Designing a nanobody against a YdhG-like protein

The starting design is a 112-residue nanobody that sits against a mostly helical face of its target, a YdhG-like domain-containing protein from Micrococcaceae. Every structure here is a computed model, and every gain, loss or tie is an estimate rather than a measurement.

Target: MLHTSNRQPLVDRKQGAPVATIKGTTLEEYLGKVPAELADRVAALHGALARALPEARVEIKWGQPAFVDTTILISYAAYTRHINLYTTLSSRAALAEAGDLAGFTTGKGSIQLPHDDPLPLELITRIAAARAAEYREHHVLWRS

Starting nanobody: EVQLVESGGGLVQAGGSLRLSCVASGITLSLMSLAWYRQPPGNERDWVATIGRSSIKYADSVKGRFTVSRDNAKNTLYLQMNSLEPEDTATYYCWDEFYNIWGQGTLVTVSS

Predicted complex (target, then binder):
């Protein structure tokens, strides 16, 4: 499990410093903290995930929204300059191999979606579908 | 618990108008991104309109005829439908994108 362990709040441009992110204990608290200028962007990302994952419910996990069935399928977190989209490395392997993730900053399980760029809704949908498929077909859990 | 309940459907003649309501409970509607969908008999659900915190979008087939609005004090989403055509006959659903929750729908029948 990785979350903003002991580094709260996350702020500042200094190298190595934590980056600020929105946290909430309920979905309504989380959404209330989303700045007005980012609200439509967060809604667009969330809606694409919801449409791709029609049977998933939405819960807060480690302070951030997660689409859940018996396990987490997809999660995301809004930051000052980007949104992190979280999925499994295994579910996105074919997309990464095909070069579809070229130009994105990626980490272990994360893909950064900068606010300055158009939201790649088609790619987001494919990422969600790949995760849903691996879960339904191969029973891959989020993490043990 | 979060619930959405649609109402206001019925039989209307072509060229007529109808206003649908979607009452939300258990959520603060002003924070939500909400949409209307419709399902014509024997067909898939089609997107109609979306209202977010700062933007509203419409399907091309309803632009200029339908208006979506939100009354935050009543926690209610509206769909004002004008210049109705028989092709608008469908069950209309509201959807909350953040909770991924649908209402049960309200039937609109437009007679020629």
């Amino acid at each position: 499990m990785l979350h903003t362990s002991n580094r709260q709040p996350l702020v500042d441009r200094k190298q190595g410093a934590p980056v600020a992110t929105i946290k909430g204990t309920t979905l309504e608290e989380y959404l209330g903290k989303v700045p007005a200028e980012l609200a439509d962007r967060v809604a667009a990302l969330h809606g694409a995930l919801a449409r791709a994952l029609p049977e998933a419910r939405v819960e807060i996990k480690w302070g951030q929204p997660a689409f859940v069935d018996t396990t987490i399928l997809i999660s995301y977190a809004a930051y000052t300059r980007h949104i992190n989209l979280y999925t499994t490395l295994s579910s996105r392997a074919a997309l990464a191999e095909a070069g579809d993730l070229a130009g994105f900053t990626t980490g272990k399980g994360s893909i950064q979606l900068p606010h300055d760029d158009p939201l790649p809704l088609e790619l987001i949908t494919r990422i969600a579908a790949a995760r849903a498929a691996e879960y339904r077909e191969h029973h891959v859990l989020w993490r043990s | 618990e979060v619930q959405l309940v649609e109402s206001g459907g019925g039989l209307v003649q072509a060229g007529g108008s109808l206003r649908l309501s979607c009452v939300a409970s258990g959520i603060t509607l002003s924070l939500m991104s909400l949409a209307w969908y419709r399902q014509p008999p024997g067909n898939e659900r089609d997107w109609v309109a979306t209202i977010g915190r700062s933007s509203i979008k419409y399907a091309d087939s309803v632009k200029g005829r339908f208006t979506v609005s939100r009354d935050n004090a009543k926690n209610t989403l509206y769909l004002q439908m004008n210049s109705l055509e028989p092709e608008d006959t469908a069950t209309y659903y509201c959807w909350d994108e953040f909770y991924n929750i649908w209402g049960q729908g309200t039937l609109v029948t437009v007679s020629s």

Residues are numbered sequentially along each chain, not by an antibody scheme. In CDR1, Thr28 hydrogen-bonds to target Glu28, while Leu31 and Met32 pack nearby. In CDR2, Arg53 bonds to the backbone of target Leu31 and Val34, and Ser54 and Ser55 bond to target Asp40. CDR3 spans the target from Leu27 to Ala56 using Trp95, Glu97, Phe98, Tyr99 and Asn100. Each candidate is made from, and compared with, the best design so far.

1. Would you call Glu97Gln, in CDR3, a gain or a loss for binding? Seemingly a large gain, by prediction. Glutamate forms a salt bridge with target Arg51. Glutamine gives that up, keeps the contacts with target His46 and Gly47, and hydrogen-bonds to the backbone of target Ala43. Its amide can donate a hydrogen bond, as a carboxylate cannot, which may explain the gain. Binder Tyr99 also picks up contact with target Glu28. This candidate becomes the best design so far.

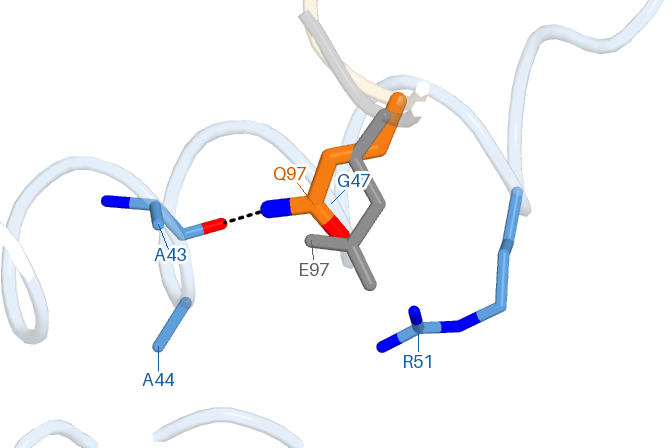
Glu97Gln near target Ala43, Gly47 and Arg51, with the old side chain gray, the new one orange and target residues blue. Each close-up shows one of several predicted models, with close polar atoms joined by dashes; the description keeps to bonds found in a majority of the models.

2. Is there any binding benefit from Asn100Ser, in CDR3? None; it is a predicted liability. Asparagine rests on target Ala50 and bonds to the backbone of target Leu53 and Ala56. Serine, probably too short for this site, only grazes Ala50. Binder Gln97 also loses its bond to target Ala43, and new CDR2 backbone bonds to target Asp40 do not compensate. Asn100 stays.

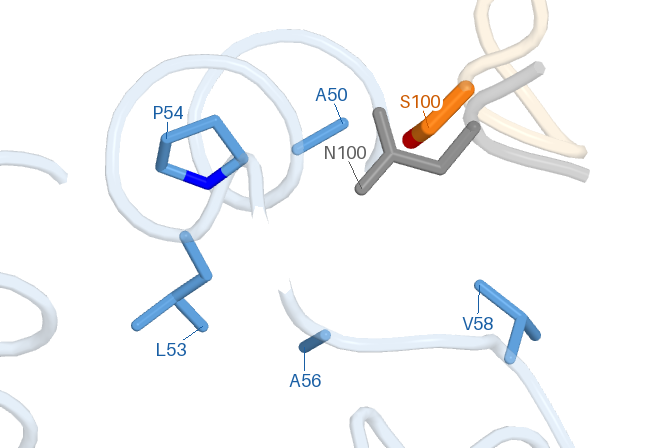
Asn100Ser beside target Ala50, Leu53 and Ala56.

3. What is the expected affinity change for Gln97Phe? A large decrease. The candidate has no reliable pose, so its contacts cannot be read. Glutamine lies against target Gly47 and bonds to the Ala43 backbone; a bulky ring cannot make that bond and may not fit so close to the helix. Gln97 stays.

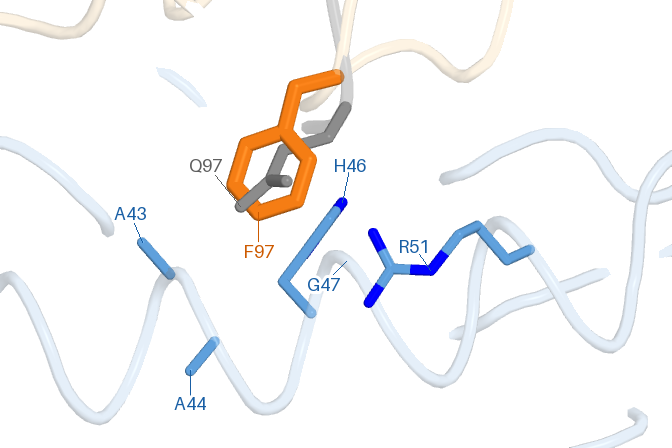
Gln97Phe beside target Ala43, His46 and Gly47.

4. Should Met32Phe, in CDR1, bind worse than the best design so far? No, it is predicted to bind about the same. Both side chains pack against target Glu28 and Leu31, so the site appears to accept either hydrophobic shape, although binder Tyr99 loses its contact with Glu28. The substitution is not carried forward here.

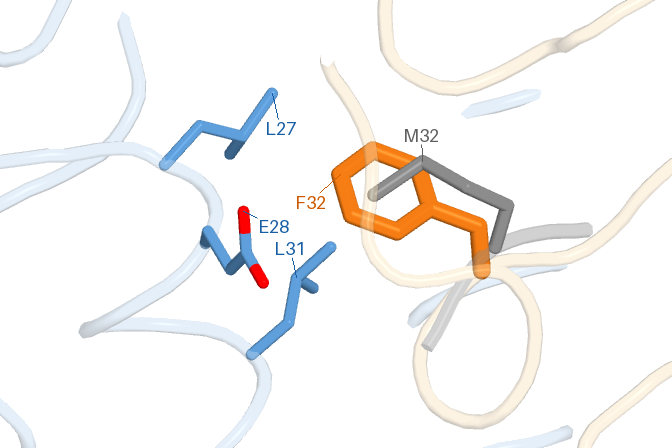
Met32Phe beside target Leu27, Glu28 and Leu31.

5. Do Thr28Ser in CDR1 and Phe98Arg in CDR3 together affect binding? They seem to: predicted binding weakens sharply. No dependable pose emerges. Beforehand, Thr28 bonds to target Glu28, and Phe98 nestles against target Leu31, Ala43 and His46. Serine keeps a hydroxyl, whereas arginine brings charge to a largely nonpolar patch. That makes arginine the likelier culprit, but this pair cannot separate them. Both are dropped.

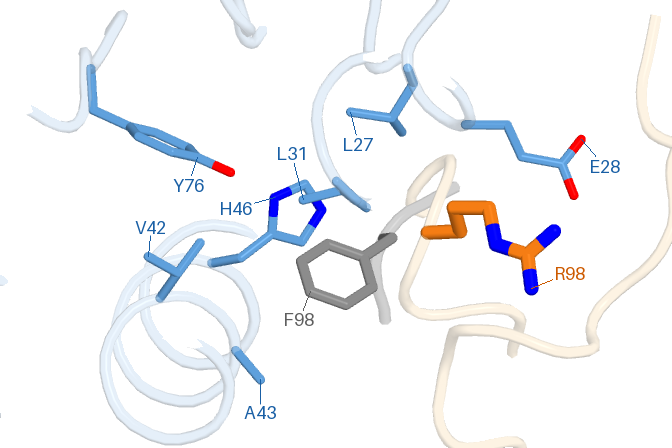
Phe98Arg, one of the paired substitutions, near target Leu31, Ala43 and His46.

6. In your view, is Ile27Arg in CDR1 with Phe98Met a gain or a loss? Seemingly a large loss, in the model. Binder Ile27 only brushes target Glu28, and although arginine could in principle pair with that acid, the complex has no trustworthy pose. Methionine is hydrophobic but lacks the flat ring that lies against target Leu31 and His46. Either substitution could be responsible, and neither is kept.

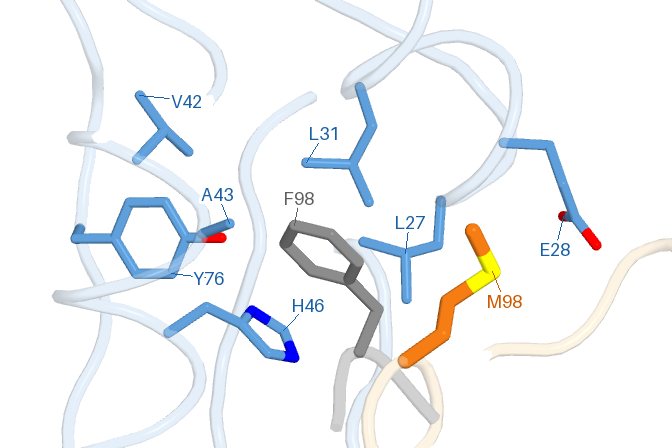
Phe98Met, one of the paired substitutions, near target Leu31, Ala43 and His46.

7. Does binding benefit from Arg53Ser in CDR2 with Gln97Leu? No, the pair is a severe predicted liability. The model cannot place this binder with confidence. Both original side chains bond to the target's backbone, Arg53 at Leu31 and Gln97 at Ala43. Serine probably cannot reach, and leucine has no polar group, though their shares of the loss are unknown. Both are dropped.

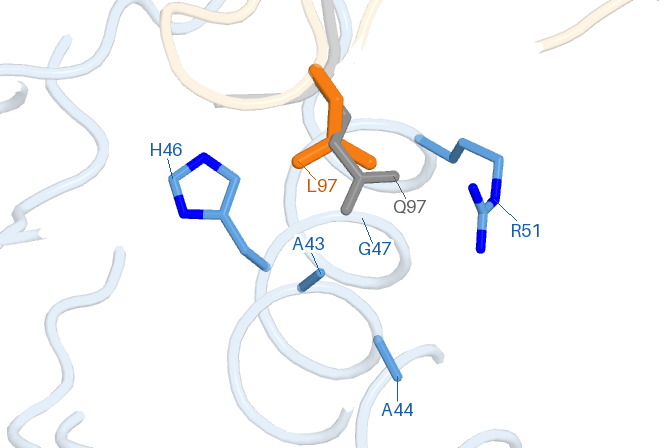
Gln97Leu, one of the paired substitutions, near target Ala43, His46 and Gly47.

8. What affinity change should we expect from Arg53Lys? A large decrease. Arginine bonds to the backbone of target Leu31 and lies against target Ala39, while lysine holds no lasting contact. Binder Tyr99 also leaves target Glu28. Since the positive charge is preserved, what matters is probably arginine's reach and its flat, hydrogen-bonding guanidinium group. Arg53 stays.

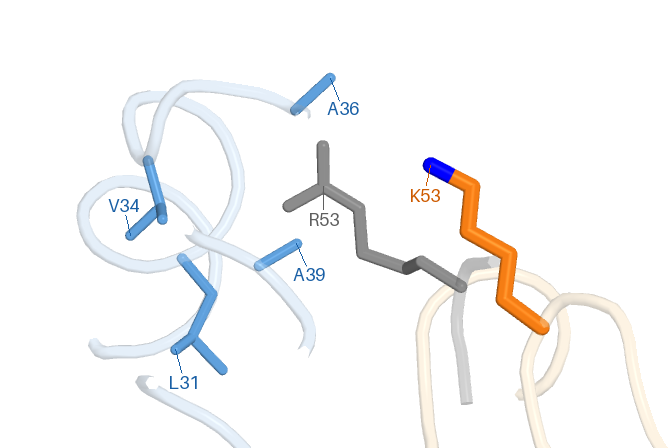
Arg53Lys beside target Leu31, Val34 and Ala39.

9. May I ask whether Tyr99Arg, in CDR3, should bind worse than the best design so far? Yes, it is predicted to bind far worse. Tyrosine packs against target Leu27 and Glu28. Arginine keeps the Leu27 contact and forms a salt bridge with Glu28, while binder Met32 loses touch with that glutamate. These contacts do not readily explain so large a drop, a reminder that a new salt bridge guarantees nothing. The candidate is set aside.

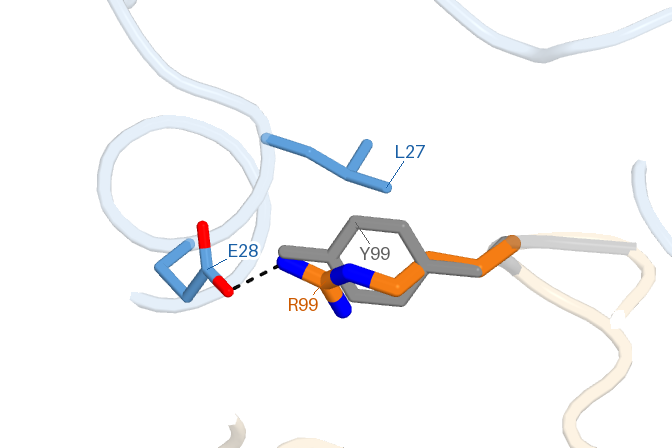
Tyr99Arg beside target Leu27 and Glu28.

10. Does Phe98Arg on its own affect how the binder binds? It seems to: predicted binding weakens greatly. Again there is no reliable pose, so this substitution suffices for a loss like that of candidate 5, and Thr28Ser remains unjudged. The patch formed by target Leu31, Ala43 and His46 presumably suits an aromatic ring much better than a charge. Phe98 stays.

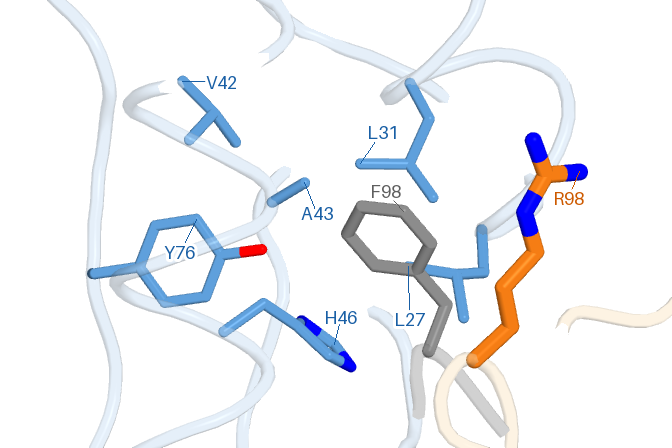
Phe98Arg beside target Leu31, Ala43 and His46.

11. Would you judge Phe98Gln a gain or a loss? Seemingly a large loss, as computed. Glutamine keeps the backbone bond to target His46 and touches target Leu27 and Leu31, but no longer packs against Ala43 or His46. Binder Thr28 and Leu31 both let go of target Glu28. New contacts from binder Met32, Tyr99 and Asn100 do not make up for this, suggesting that the ring helps seat the whole interface. Phe98 is retained.

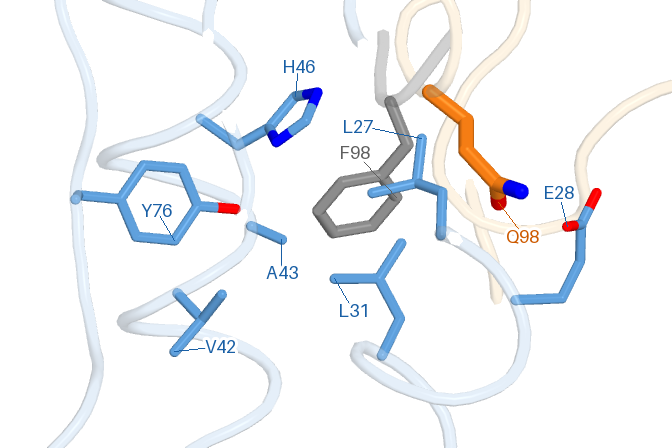
Phe98Gln beside target Leu27, Leu31, Ala43 and His46.

12. Is there any binding benefit from Ile27Asn with Tyr99Ile? None; together they are a major predicted liability. The original side chains lie near target Glu28, with Tyr99 also against target Leu27. One swap adds polarity and the other trades a ring for a branched chain, but without a credible pose neither can be singled out. Both are dropped.

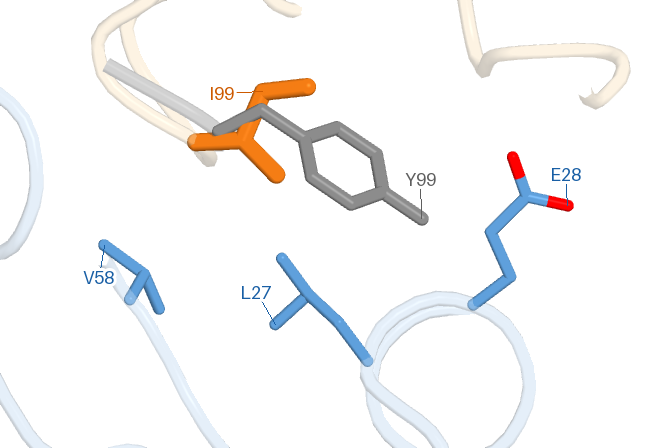
Tyr99Ile, with the variant laid onto the earlier design's pose, near target Leu27, Glu28 and Val58.

13. What is the expected affinity change for Arg53Trp? A large decrease. Tryptophan packs against target Leu31 and Ala39 but makes no bond to the Leu31 backbone. Target Glu28 also loses its bond to the backbone of binder Thr28 and its packing with binder Met32 and Tyr99. Bulk apparently replaces arginine's hydrogen bonding no better than lysine's charge does. Arg53 stays.

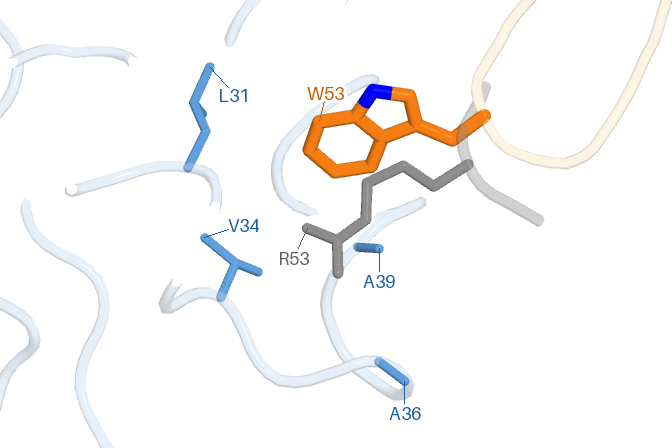
Arg53Trp beside target Leu31, Val34 and Ala39.

14. Should Met32Phe with Asn100Ile bind worse than the best design so far? No, it is predicted to bind far better. Phe32 covers the same target residues as methionine. Ile100 gives up asparagine's backbone partners and settles against target Ala50, Pro54, Ala56, Val58 and Phe67, a hydrophobic patch that serine does not fill. Binder Leu31 and Tyr99 lose contact with target Glu28. Because Met32Phe alone is neutral, isoleucine probably supplies the gain, though the two may cooperate. Both are carried forward.

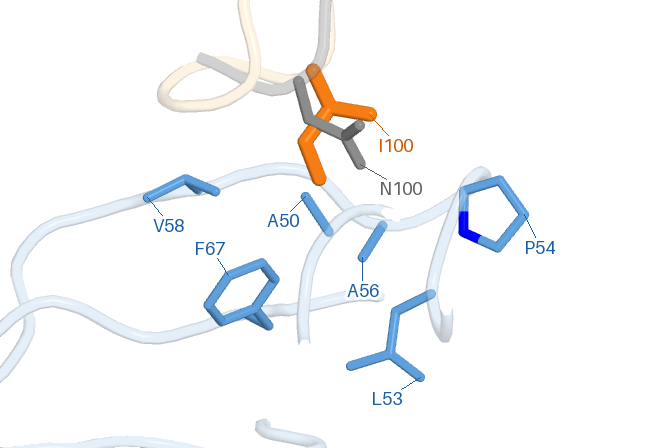
Asn100Ile, one of the paired substitutions, near target Ala50, Pro54, Ala56, Val58 and Phe67.

15. Does Trp95Asn, in CDR3, affect binding? It seems to: predicted binding weakens markedly. Tryptophan lies across target Ala50 and Arg51, whereas the small, polar asparagine keeps no stable contact. Binder Leu31 regains target Glu28, but Gln97 loses its hold on target Ala43, His46 and Gly47, so the large ring may also steady its own loop. Trp95 stays.

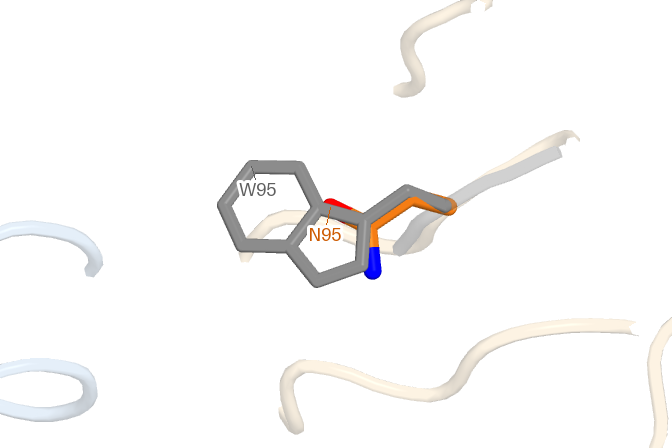
Trp95Asn, with the old binder laid onto the new pose and no target residue close enough to be drawn.

16. Would you say Tyr99Asn is a gain or a loss? Seemingly a gain, by prediction. Tyrosine packs against target Leu27, which asparagine only skims, and binder Phe32 now takes up contact with that leucine. A smaller side chain may leave room for Phe32, although the contacts alone do not settle the reason. The substitution is kept.

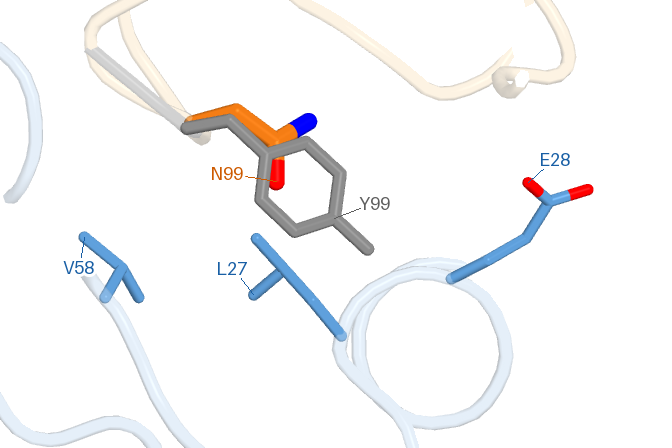
Tyr99Asn beside target Leu27, Glu28 and Val58.

The best design overall carries Met32Phe, Glu97Gln, Tyr99Asn and Asn100Ile. It has a confidently modelled interface and is predicted to bind far better than the start.

Final nanobody: EVQLVESGGGLVQAGGSLRLSCVASGITLSLFSLAWYRQPPGNERDWVATIGRSSIKYADSVKGRFTVSRDNAKNTLYLQMNSLEPEDTATYYCWDQFNIIWGQGTLVTVSS

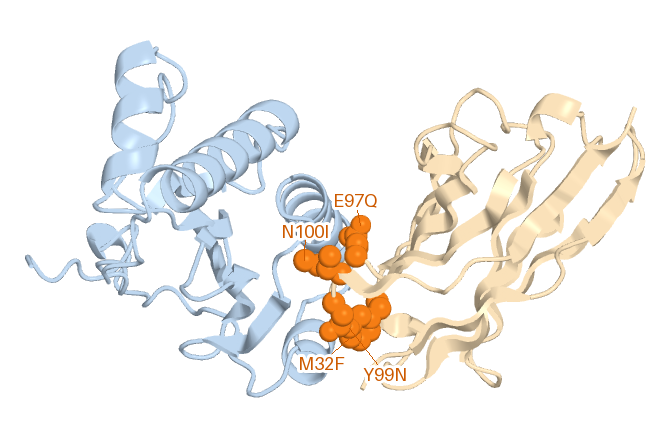
The whole final complex, with the target pale blue, the binder pale orange and side chains that differ from the start as orange spheres.

For this target, the predictions favor hydrophobic packing combined with hydrogen bonds to its backbone. In CDR3, they favor Trp95 over target Ala50 and Arg51, Phe98 against target Leu31, Ala43 and His46, and Ile100 in the patch around target Val58 and Phe67. Gln97 and Arg53 supply the bonds to the target's backbone. Binder Thr28 holds target Glu28, and Ser54 and Ser55 hold target Asp40, though none of these three is tested alone. Binder position 32 accepts methionine or phenylalanine, and with Phe32 present, position 99 does better with a small amide than with tyrosine.

The predictions argue against replacing the rings at binder positions 95 and 98 with polar side chains, putting an aromatic ring at 97, shrinking 100 to serine, or exchanging Arg53 for lysine or tryptophan. Nor do they reward salt bridges for their own sake: the design improves when position 97 gives one up and worsens when position 99 makes one.